# Editing an antibody Fv against ZapA

The target is the cell division protein ZapA from Pseudomonadota: MAQQLPYEVITATGEKISFEFPLHAETQSAMRVSQLLTAVLGVVDRELRVLGNTANGDVMQALAMALAVRTAMLHAPYAVGRRLATDLAVGALGAAAHCVRDQGSVGHG

The starting Fv, numbered sequentially along each chain: VH: QVQLQESGPGLVKPSQTLSLTCSFSGFSLDAVYINIGWIRQPSGKGLEWLAHIATGDRKIYNPSLKSRLTISKDTSKNQVSLKITSVTAADTAVYFCAHRGMLKQILGYWGQGTLVTVSS VL: DIQMTQSTSSLSASVGDRVTITCRASQSIESVLNWYQQKPGKAVKLLIYYASNLQSGVPSRFSGSGSGTDYTLTISSLQQEDFATYFCQQDYSDPLTFGQGTKLEIK

Predicted structure:
């Protein structure tokens, strides 16, 4: 039975985006996955505020490279780690396609 | 516990389409992380990988057979299917489905196999 | 495609023997090699994954070794239930490919 991780973010324009990320059946701690995700997003957000105008493509590239670096650090053959990383990325991106956006009154004044 | 069971027609005439079904218990195709493959074995011969369906409905086929293969899933029936078109006697084999576990990425659970004979 | 070669198609041995079965890949597969046991009328059973890791529930008399292109499966003291066909399989790149199998027969 697959678990889901509900997750919410608020964009710079105040838009609330809600996700239901799939968790792998062998996930040991959903809470730690959530905490790590929040920490990573938080660091990226803080860095973007400090550095100013960073292209969205550069941000996406850096995140993809971070996954690749972590994959290469695994104590497993790279071909196996890459397959695992690919499955995780595909699963998360698939879930993101079904996110719920709440514009509220922010941005309309 | 993951369990797989193949179902097939037993006998198929040459030039027809062979349809196989893999049914499972112990996991659901509603789960996002899935990897189910098909392997066959002609009598007295080695195993040949045919196809698998992975996370995000990614479908990977053996290039030597790709033009004749179609893999699909039916989440409502908790089944994965394989079709092989234009069969010949060379397609006579025992057909297995197998589950690749997410964490280790290995084919750890296999069905018992189902024999399909292609004969006029 | 990566070819997997098991040079011995059939091997005769007695209970108690030490048996080795070899497998060669046509290119380096970085130890992404699995060993399976097949008996007539039974589901295929995974024995060793990634060259040397023993699958849960498999007796410790089975071991695997090798790297690069050359791999071996060893049964340290053959038992009656070990007479079967053994296949190696590379899982390094698609298409997944298997060796032709080595049938282990009672002498």
């Amino acid at each position: 039975m697959a678990q889901q991780l509900p997750y919410e973010v608020i964009t710079a324009t105040g838009e609330k985006i809600s996700f239901e990320f799939p968790l792998h059946a062998e996930t040991q701690s959903a809470m730690r996955v959530s905490q790590l995700l929040t920490a990573v997003l938080g660091v990226v957000d803080r860095e973007l505020r400090v550095l100013g105008n960073t292209a969205n493509g550069d941000v996406m590239q850096a995140l993809a490279m971070a996954l690749a670096v972590r994959t290469a650090m695994l104590h497993a053959p790279y071909a196996v780690g890459r397959r695992l990383a690919t499955d995780l990325a595909v699963g998360a991106l698939g879930a993101a396609a079904h996110c719920v956006r709440d514009q509220g009154s922010v941005g309309h004044g | 516990q993951v369990q797989l069971q193949e179902s097939g027609p037993g006998l198929v005439k040459p030039s027809q389409t062979l349809s196989l079904t893999c049914s499972f218990s112990g996991f659901s195709l509603d789960a996002v992380y899935i990897n189910i493959g098909w392997i066959r074995q002609p009598s007295g011969k080695g195993l040949e990988w045919l196809a698998h369906i992975a996370t995000g409905d990614r479908k990977i086929y053996n290039p030597s057979l790709k033009s004749r293969l179609t893999i699909s899933k039916d989440t409502s029936k908790n089944q994965v299917s394989l079709k092989i078109t234009s069969v010949t006697a060379a397609d006579t084999a025992v057909y297995f489905c197998a589950h690749r576990g997410m964490l280790k990425q290995i084919l750890g659970y296999w069905g018992q196999g189902t024999l399909v004979t292609v004969s006029s | 495609d990566i070819q997997m070669t098991q040079s011995t198609s059939s091997l005769s041995a007695s209970v108690g023997d030490r048996v080795t079965i070899t497998c060669r890949a046509s290119q380096s597969i970085e130890s992404v090699l699995n060993w399976y046991q097949q008996k007539p009328g039974k589901a295929v059973k995974l024995l060793i994954y990634y060259a040397s890791n023993l699958q849960s529930g498999v007796p410790s008399r089975f071991s695997g070794s090798g790297s690069g292109t050359d791999y071996t499966l060893t049964i340290s003291s053959l038992q009656q239930e070990d007479f079967a066909t053994y296949f190696c399989q590379q899982d390094y790149s698609d298409p997944l490919t298997f060796g032709q199998g080595t049938k282990l027969e009672i002498k």

All structures and outcomes here are computed predictions, and none has been confirmed by experiment.

## The VH loops around ZapA H24 and L88

VH Y33 in CDR-H1 rests against ZapA P22, L23, H24, D87, L88 and G91. Does VH Y33F bring a gain, a loss or no change?

Essentially no change is predicted, so the starting Fv remains the baseline, the best design so far. Phenylalanine keeps the same contacts, suggesting that the ring does the work in this setting.

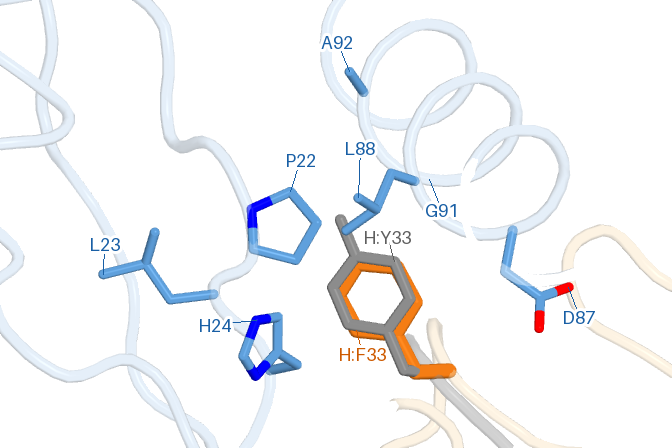
VH Y33F, with the old side chain gray, the new one orange, and ZapA residues including P22, H24 and L88 blue. Throughout, dashed lines are the polar contacts of just the one model drawn; a bond that most other predictions lack is treated as absent in the text.

VH M102 in CDR-H3 lies against ZapA H24, L84, D87 and L88. Would swapping the baseline for VH M102Y improve binding?

No, the predicted move is sideways, and methionine stays. Tyrosine keeps all these contacts except ZapA D87, while VH Q105 loses its hydrogen bond to that residue and VH V32 leaves ZapA G91. The ring's broader surface may offset these losses.

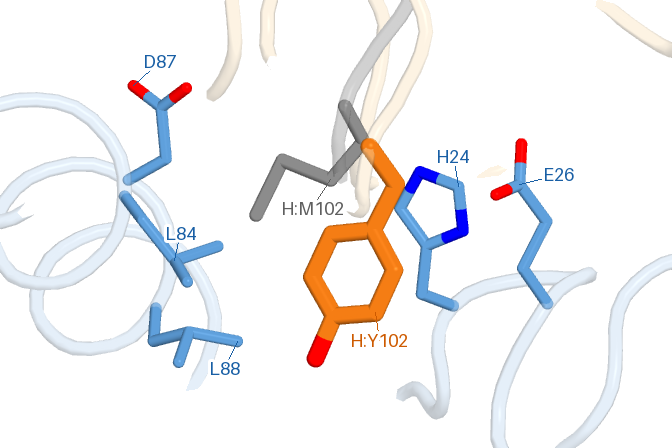
VH M102Y beside ZapA H24, L84, D87 and L88.

If VH Y33D replaces the ring lying between ZapA P22 and L88, is the complex more or less stable?

It is predicted to be less stable, so tyrosine stays. The Fv can no longer be placed reliably. Aspartate probably fills too little of the space that either aromatic ring covers, and brings negative charge near ZapA D87.

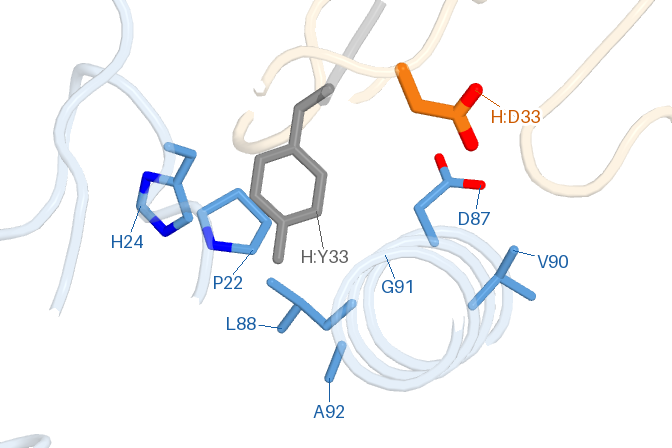
VH Y33D among ZapA P22, H24, D87 and L88.

## Around ZapA R83

VL D91 in CDR-L3 forms a salt bridge and a backbone hydrogen bond with ZapA R83. Is binding impaired by VL D91T?

No, predicted binding is preserved, and the baseline stands. The backbone bond survives, the salt bridge goes, and VH L103 gains contact with ZapA L84. The charge pair seems dispensable, or else the new packing compensates.

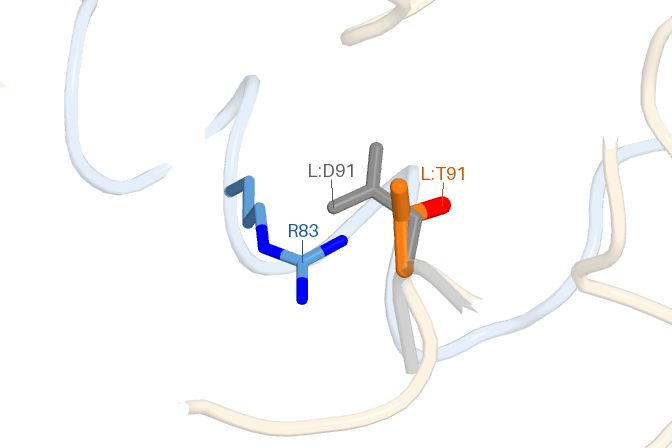
VL D91T next to ZapA R83.

VH R100 in CDR-H3 holds its positive charge close to that of ZapA R83. Is the target bound less tightly after VH R100Y?

Yes, weaker binding is predicted, and the edit is dropped. The modelled arrangement is too uncertain to explain why removing an apparent repulsion hurts.

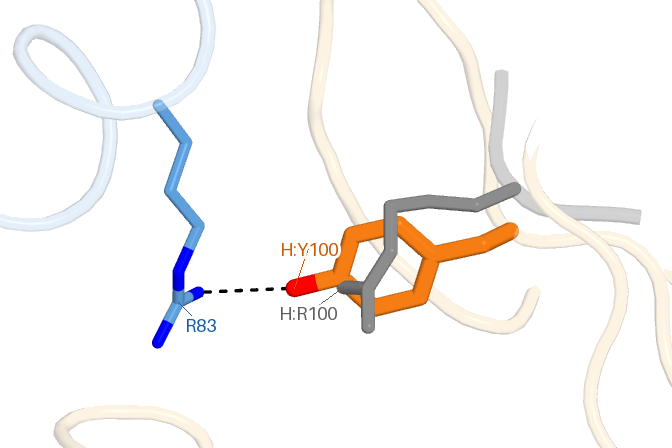
VH R100Y near ZapA R83.

VH R100E turns that same arginine beside ZapA R83 into an acid. Could it cost the Fv some grip?

Yes, the predicted grip loosens, and arginine stays. Although a salt bridge looks possible, no dependable binding geometry emerges. Since tyrosine and glutamate both lose ground, arginine may support the shape of its own loop.

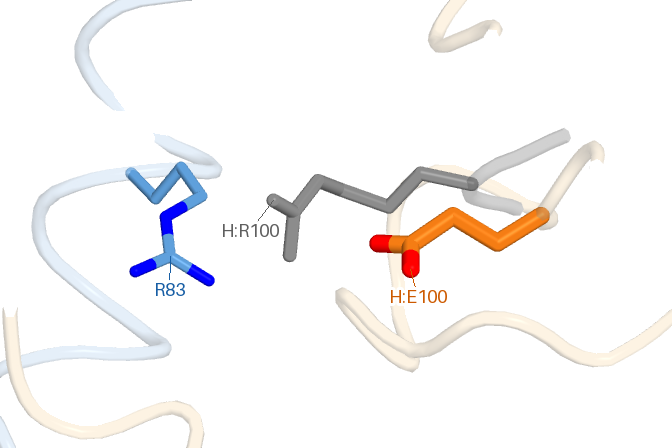
VH R100E near ZapA R83.

## CDR-H1 and the N-terminal part of ZapA

VH A31 has no lasting contact with ZapA. Is VH A31P a gain, a loss or neither?

It is a predicted gain, and this design becomes the baseline. Proline touches ZapA A2. Its ring also restricts the backbone, which may hold CDR-H1 in a shape suited to binding.

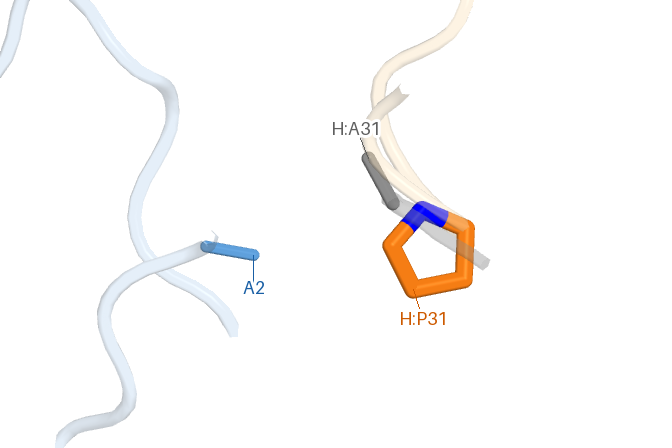
VH A31P beside ZapA A2.

VH L29 likewise makes no consistent contact with the target. Would adding VH L29A improve on the baseline?

Yes, predicted binding improves, and the edit is carried forward with VH A31P. Alanine settles against ZapA H24 and A25. Its neighbour VH D30 now hydrogen-bonds to ZapA Q4, touches ZapA P22 and pairs backbone to backbone with ZapA L23. The smaller side chain probably lets the loop lie closer to the target.

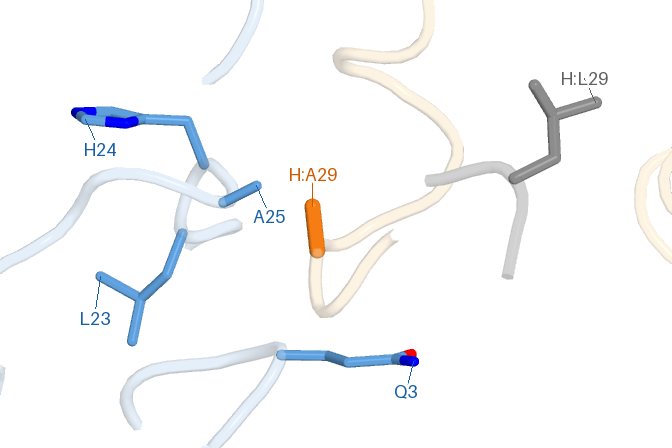
VH L29A near ZapA Q3, L23, H24 and A25, with the old binder laid onto the new pose.

In this baseline, VH Y33 touches ZapA P22, L23, H24, L88 and G91. If VH Y33F goes in now, is the complex more or less stable?

The computed complex is less stable, so tyrosine is kept. Phenylalanine has the same partners, and VH T55 even gains a hydrogen bond to ZapA D87, so the contacts do not explain the loss. An edit that is neutral in one version of a loop can be costly in another.

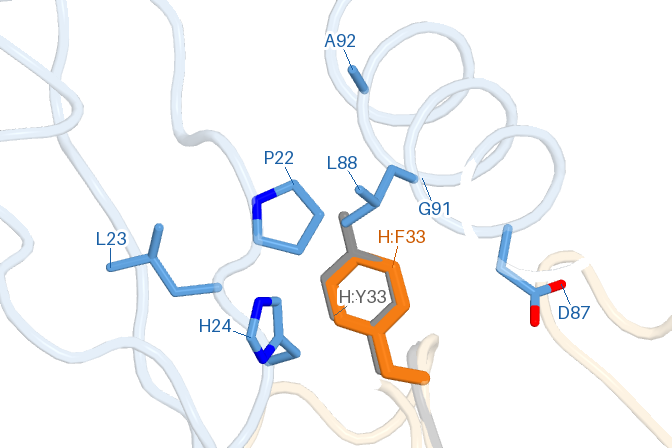
VH Y33F among ZapA P22, L23, H24, L88 and G91.

## CDR-H2 and the ZapA helix

VH G56 only grazes ZapA V90. Does VH G56N impair binding?

Yes, predicted binding is severely impaired, and glycine stays. The Fv has no trustworthy placement on the target. The loop may need a backbone conformation that favors glycine, or may lack room for a side chain beside the helix.

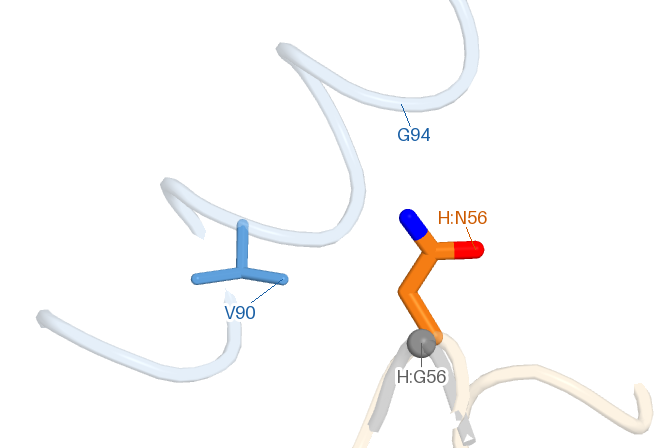
VH G56N near ZapA V90 and G94.

VH A54 has no regular partner on the target, while VH T55 leans on ZapA D87 and V90. Is ZapA held less tightly after VH A54K/T55V?

No, it is predicted to be held more tightly, and both edits enter the baseline. Lysine forms a salt bridge with ZapA D87, though it also nears the like charge of ZapA R83. Valine keeps threonine's contacts, VH R58 gains contact with ZapA V90, and VH Q105 loses a backbone hydrogen bond to ZapA R83. The charge pair and the more hydrophobic packing could each help, but neither edit is tested alone.

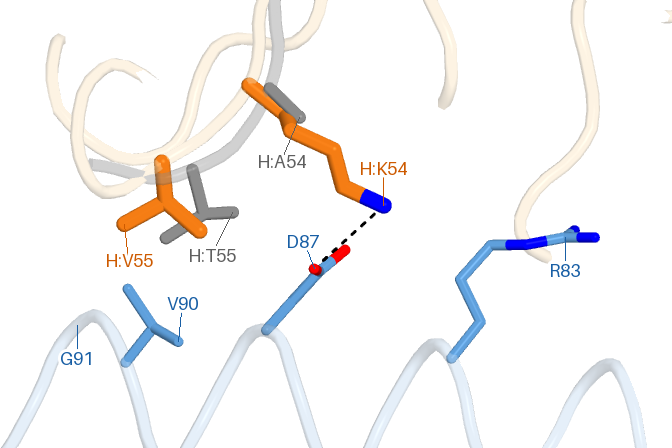
VH A54K/T55V facing ZapA R83, D87, V90 and G91.

VH V55 touches ZapA D87 and V90, and VL Y50 in CDR-L2 covers ZapA P77 and V80. Could VH V55I/VL Y50D loosen the Fv's grip?

Yes, the modelled grip loosens, and neither edit is kept. Isoleucine adds contact with ZapA G91, while aspartate retains ZapA P77 but loses V80. Uncovering that hydrophobic residue may be the cost, although crowding by isoleucine cannot be excluded.

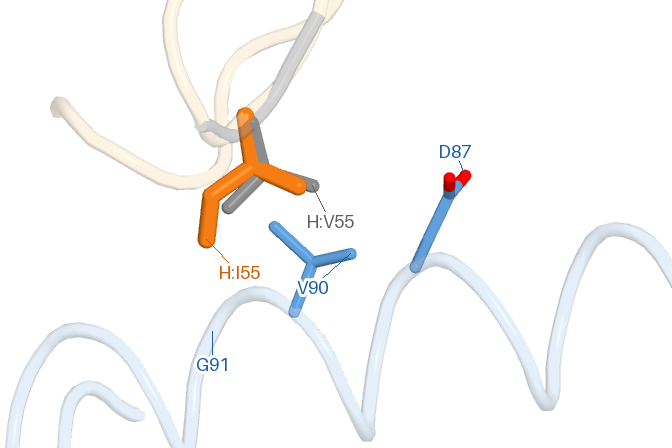
VH V55I beside ZapA D87, V90 and G91.

## The CDR-H1 edge near ZapA M1 to Q4

VH A29 sits against ZapA H24 and A25 and makes a backbone hydrogen bond to ZapA Q3. Gain, loss or no change from VH A29Y?

A loss is predicted, so alanine stays. Tyrosine keeps the packing but loses the hydrogen bond. Alanine outperforms both leucine and tyrosine, which suggests that bulk here hinders the loop's fit.

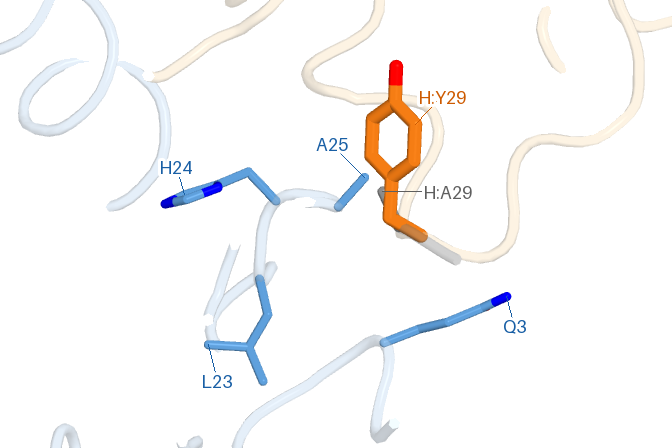
VH A29Y near ZapA Q3, L23, H24 and A25.

VH S28 rests on ZapA M1. Would trading the baseline for VH S28T be an improvement?

No, predicted binding is about level, and serine stays. Threonine only brushes ZapA M1, A2 and Q3, and VH A29 loses its backbone bond to ZapA Q3. These peripheral contacts probably contribute little.

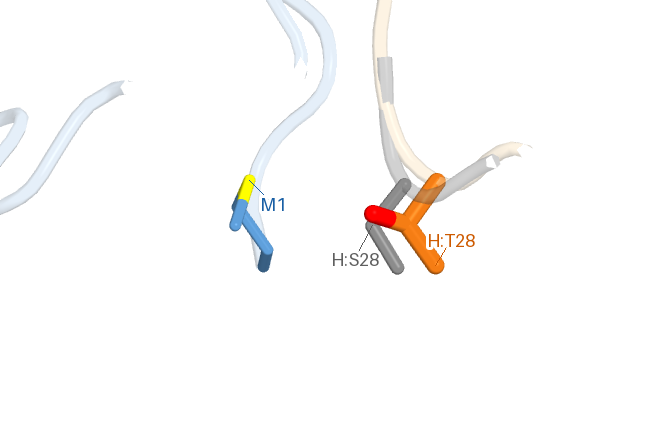
VH S28T beside ZapA M1.

VH D30 touches ZapA Q3 and P22, hydrogen-bonds to ZapA Q4 and pairs with the backbone of ZapA L23. Is the complex more or less stable with VH D30N?

It is predicted to be about equally stable, so the baseline holds. Asparagine keeps the packing and backbone pairing, and bonds to the backbone of ZapA Q3 in place of Q4. VH K54 gains packing against ZapA D87, while VH A29 loses its bond to ZapA Q3. The negative charge appears unnecessary.

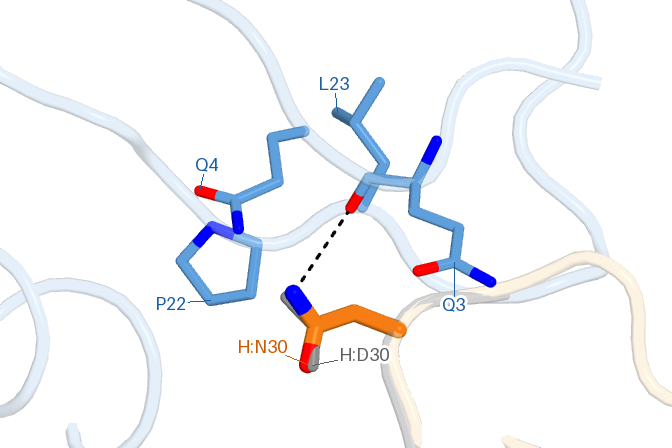
VH D30N among ZapA Q3, Q4, P22 and L23.

## The whole interface

The best design overall carries VH L29A/A31P/A54K/T55V and is predicted to bind far better than the start: VH: QVQLQESGPGLVKPSQTLSLTCSFSGFSADPVYINIGWIRQPSGKGLEWLAHIKVGDRKIYNPSLKSRLTISKDTSKNQVSLKITSVTAADTAVYFCAHRGMLKQILGYWGQGTLVTVSS VL: DIQMTQSTSSLSASVGDRVTITCRASQSIESVLNWYQQKPGKAVKLLIYYASNLQSGVPSRFSGSGSGTDYTLTISSLQQEDFATYFCQQDYSDPLTFGQGTKLEIK

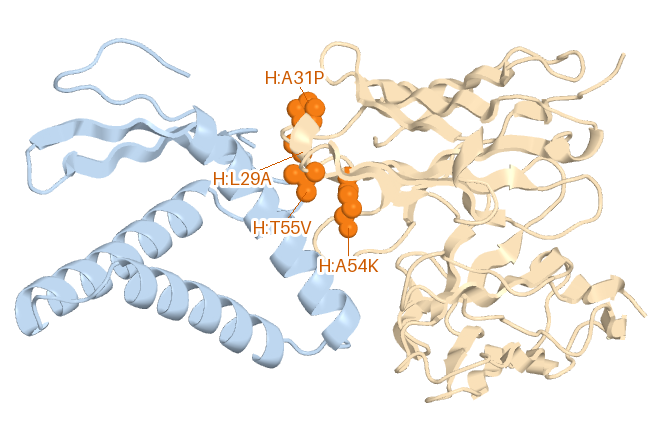
The final complex, with ZapA pale blue, the Fv pale orange, and side chains that differ from the start as orange spheres.

Along ZapA P22 to A25, the predictions favor a close-fitting CDR-H1: a small residue at VH 29, aspartate or asparagine at VH 30, proline at VH 31 and an aromatic ring, preferably tyrosine, at VH 33. At ZapA D87 and V90, they favor lysine at VH 54 together with valine at VH 55, beside the salt bridge from VH R58. VH M102, L103 and Q105, with VL V32 and Y50, cover the hydrophobic strip of ZapA P77, V80, L84 and L88.

The predictions disfavor bulk at VH 29, aspartate at VH 33, asparagine in place of VH G56, and the VH V55I/VL Y50D pair. They also favor keeping VH R100 over tyrosine or glutamate, despite its closeness to ZapA R83.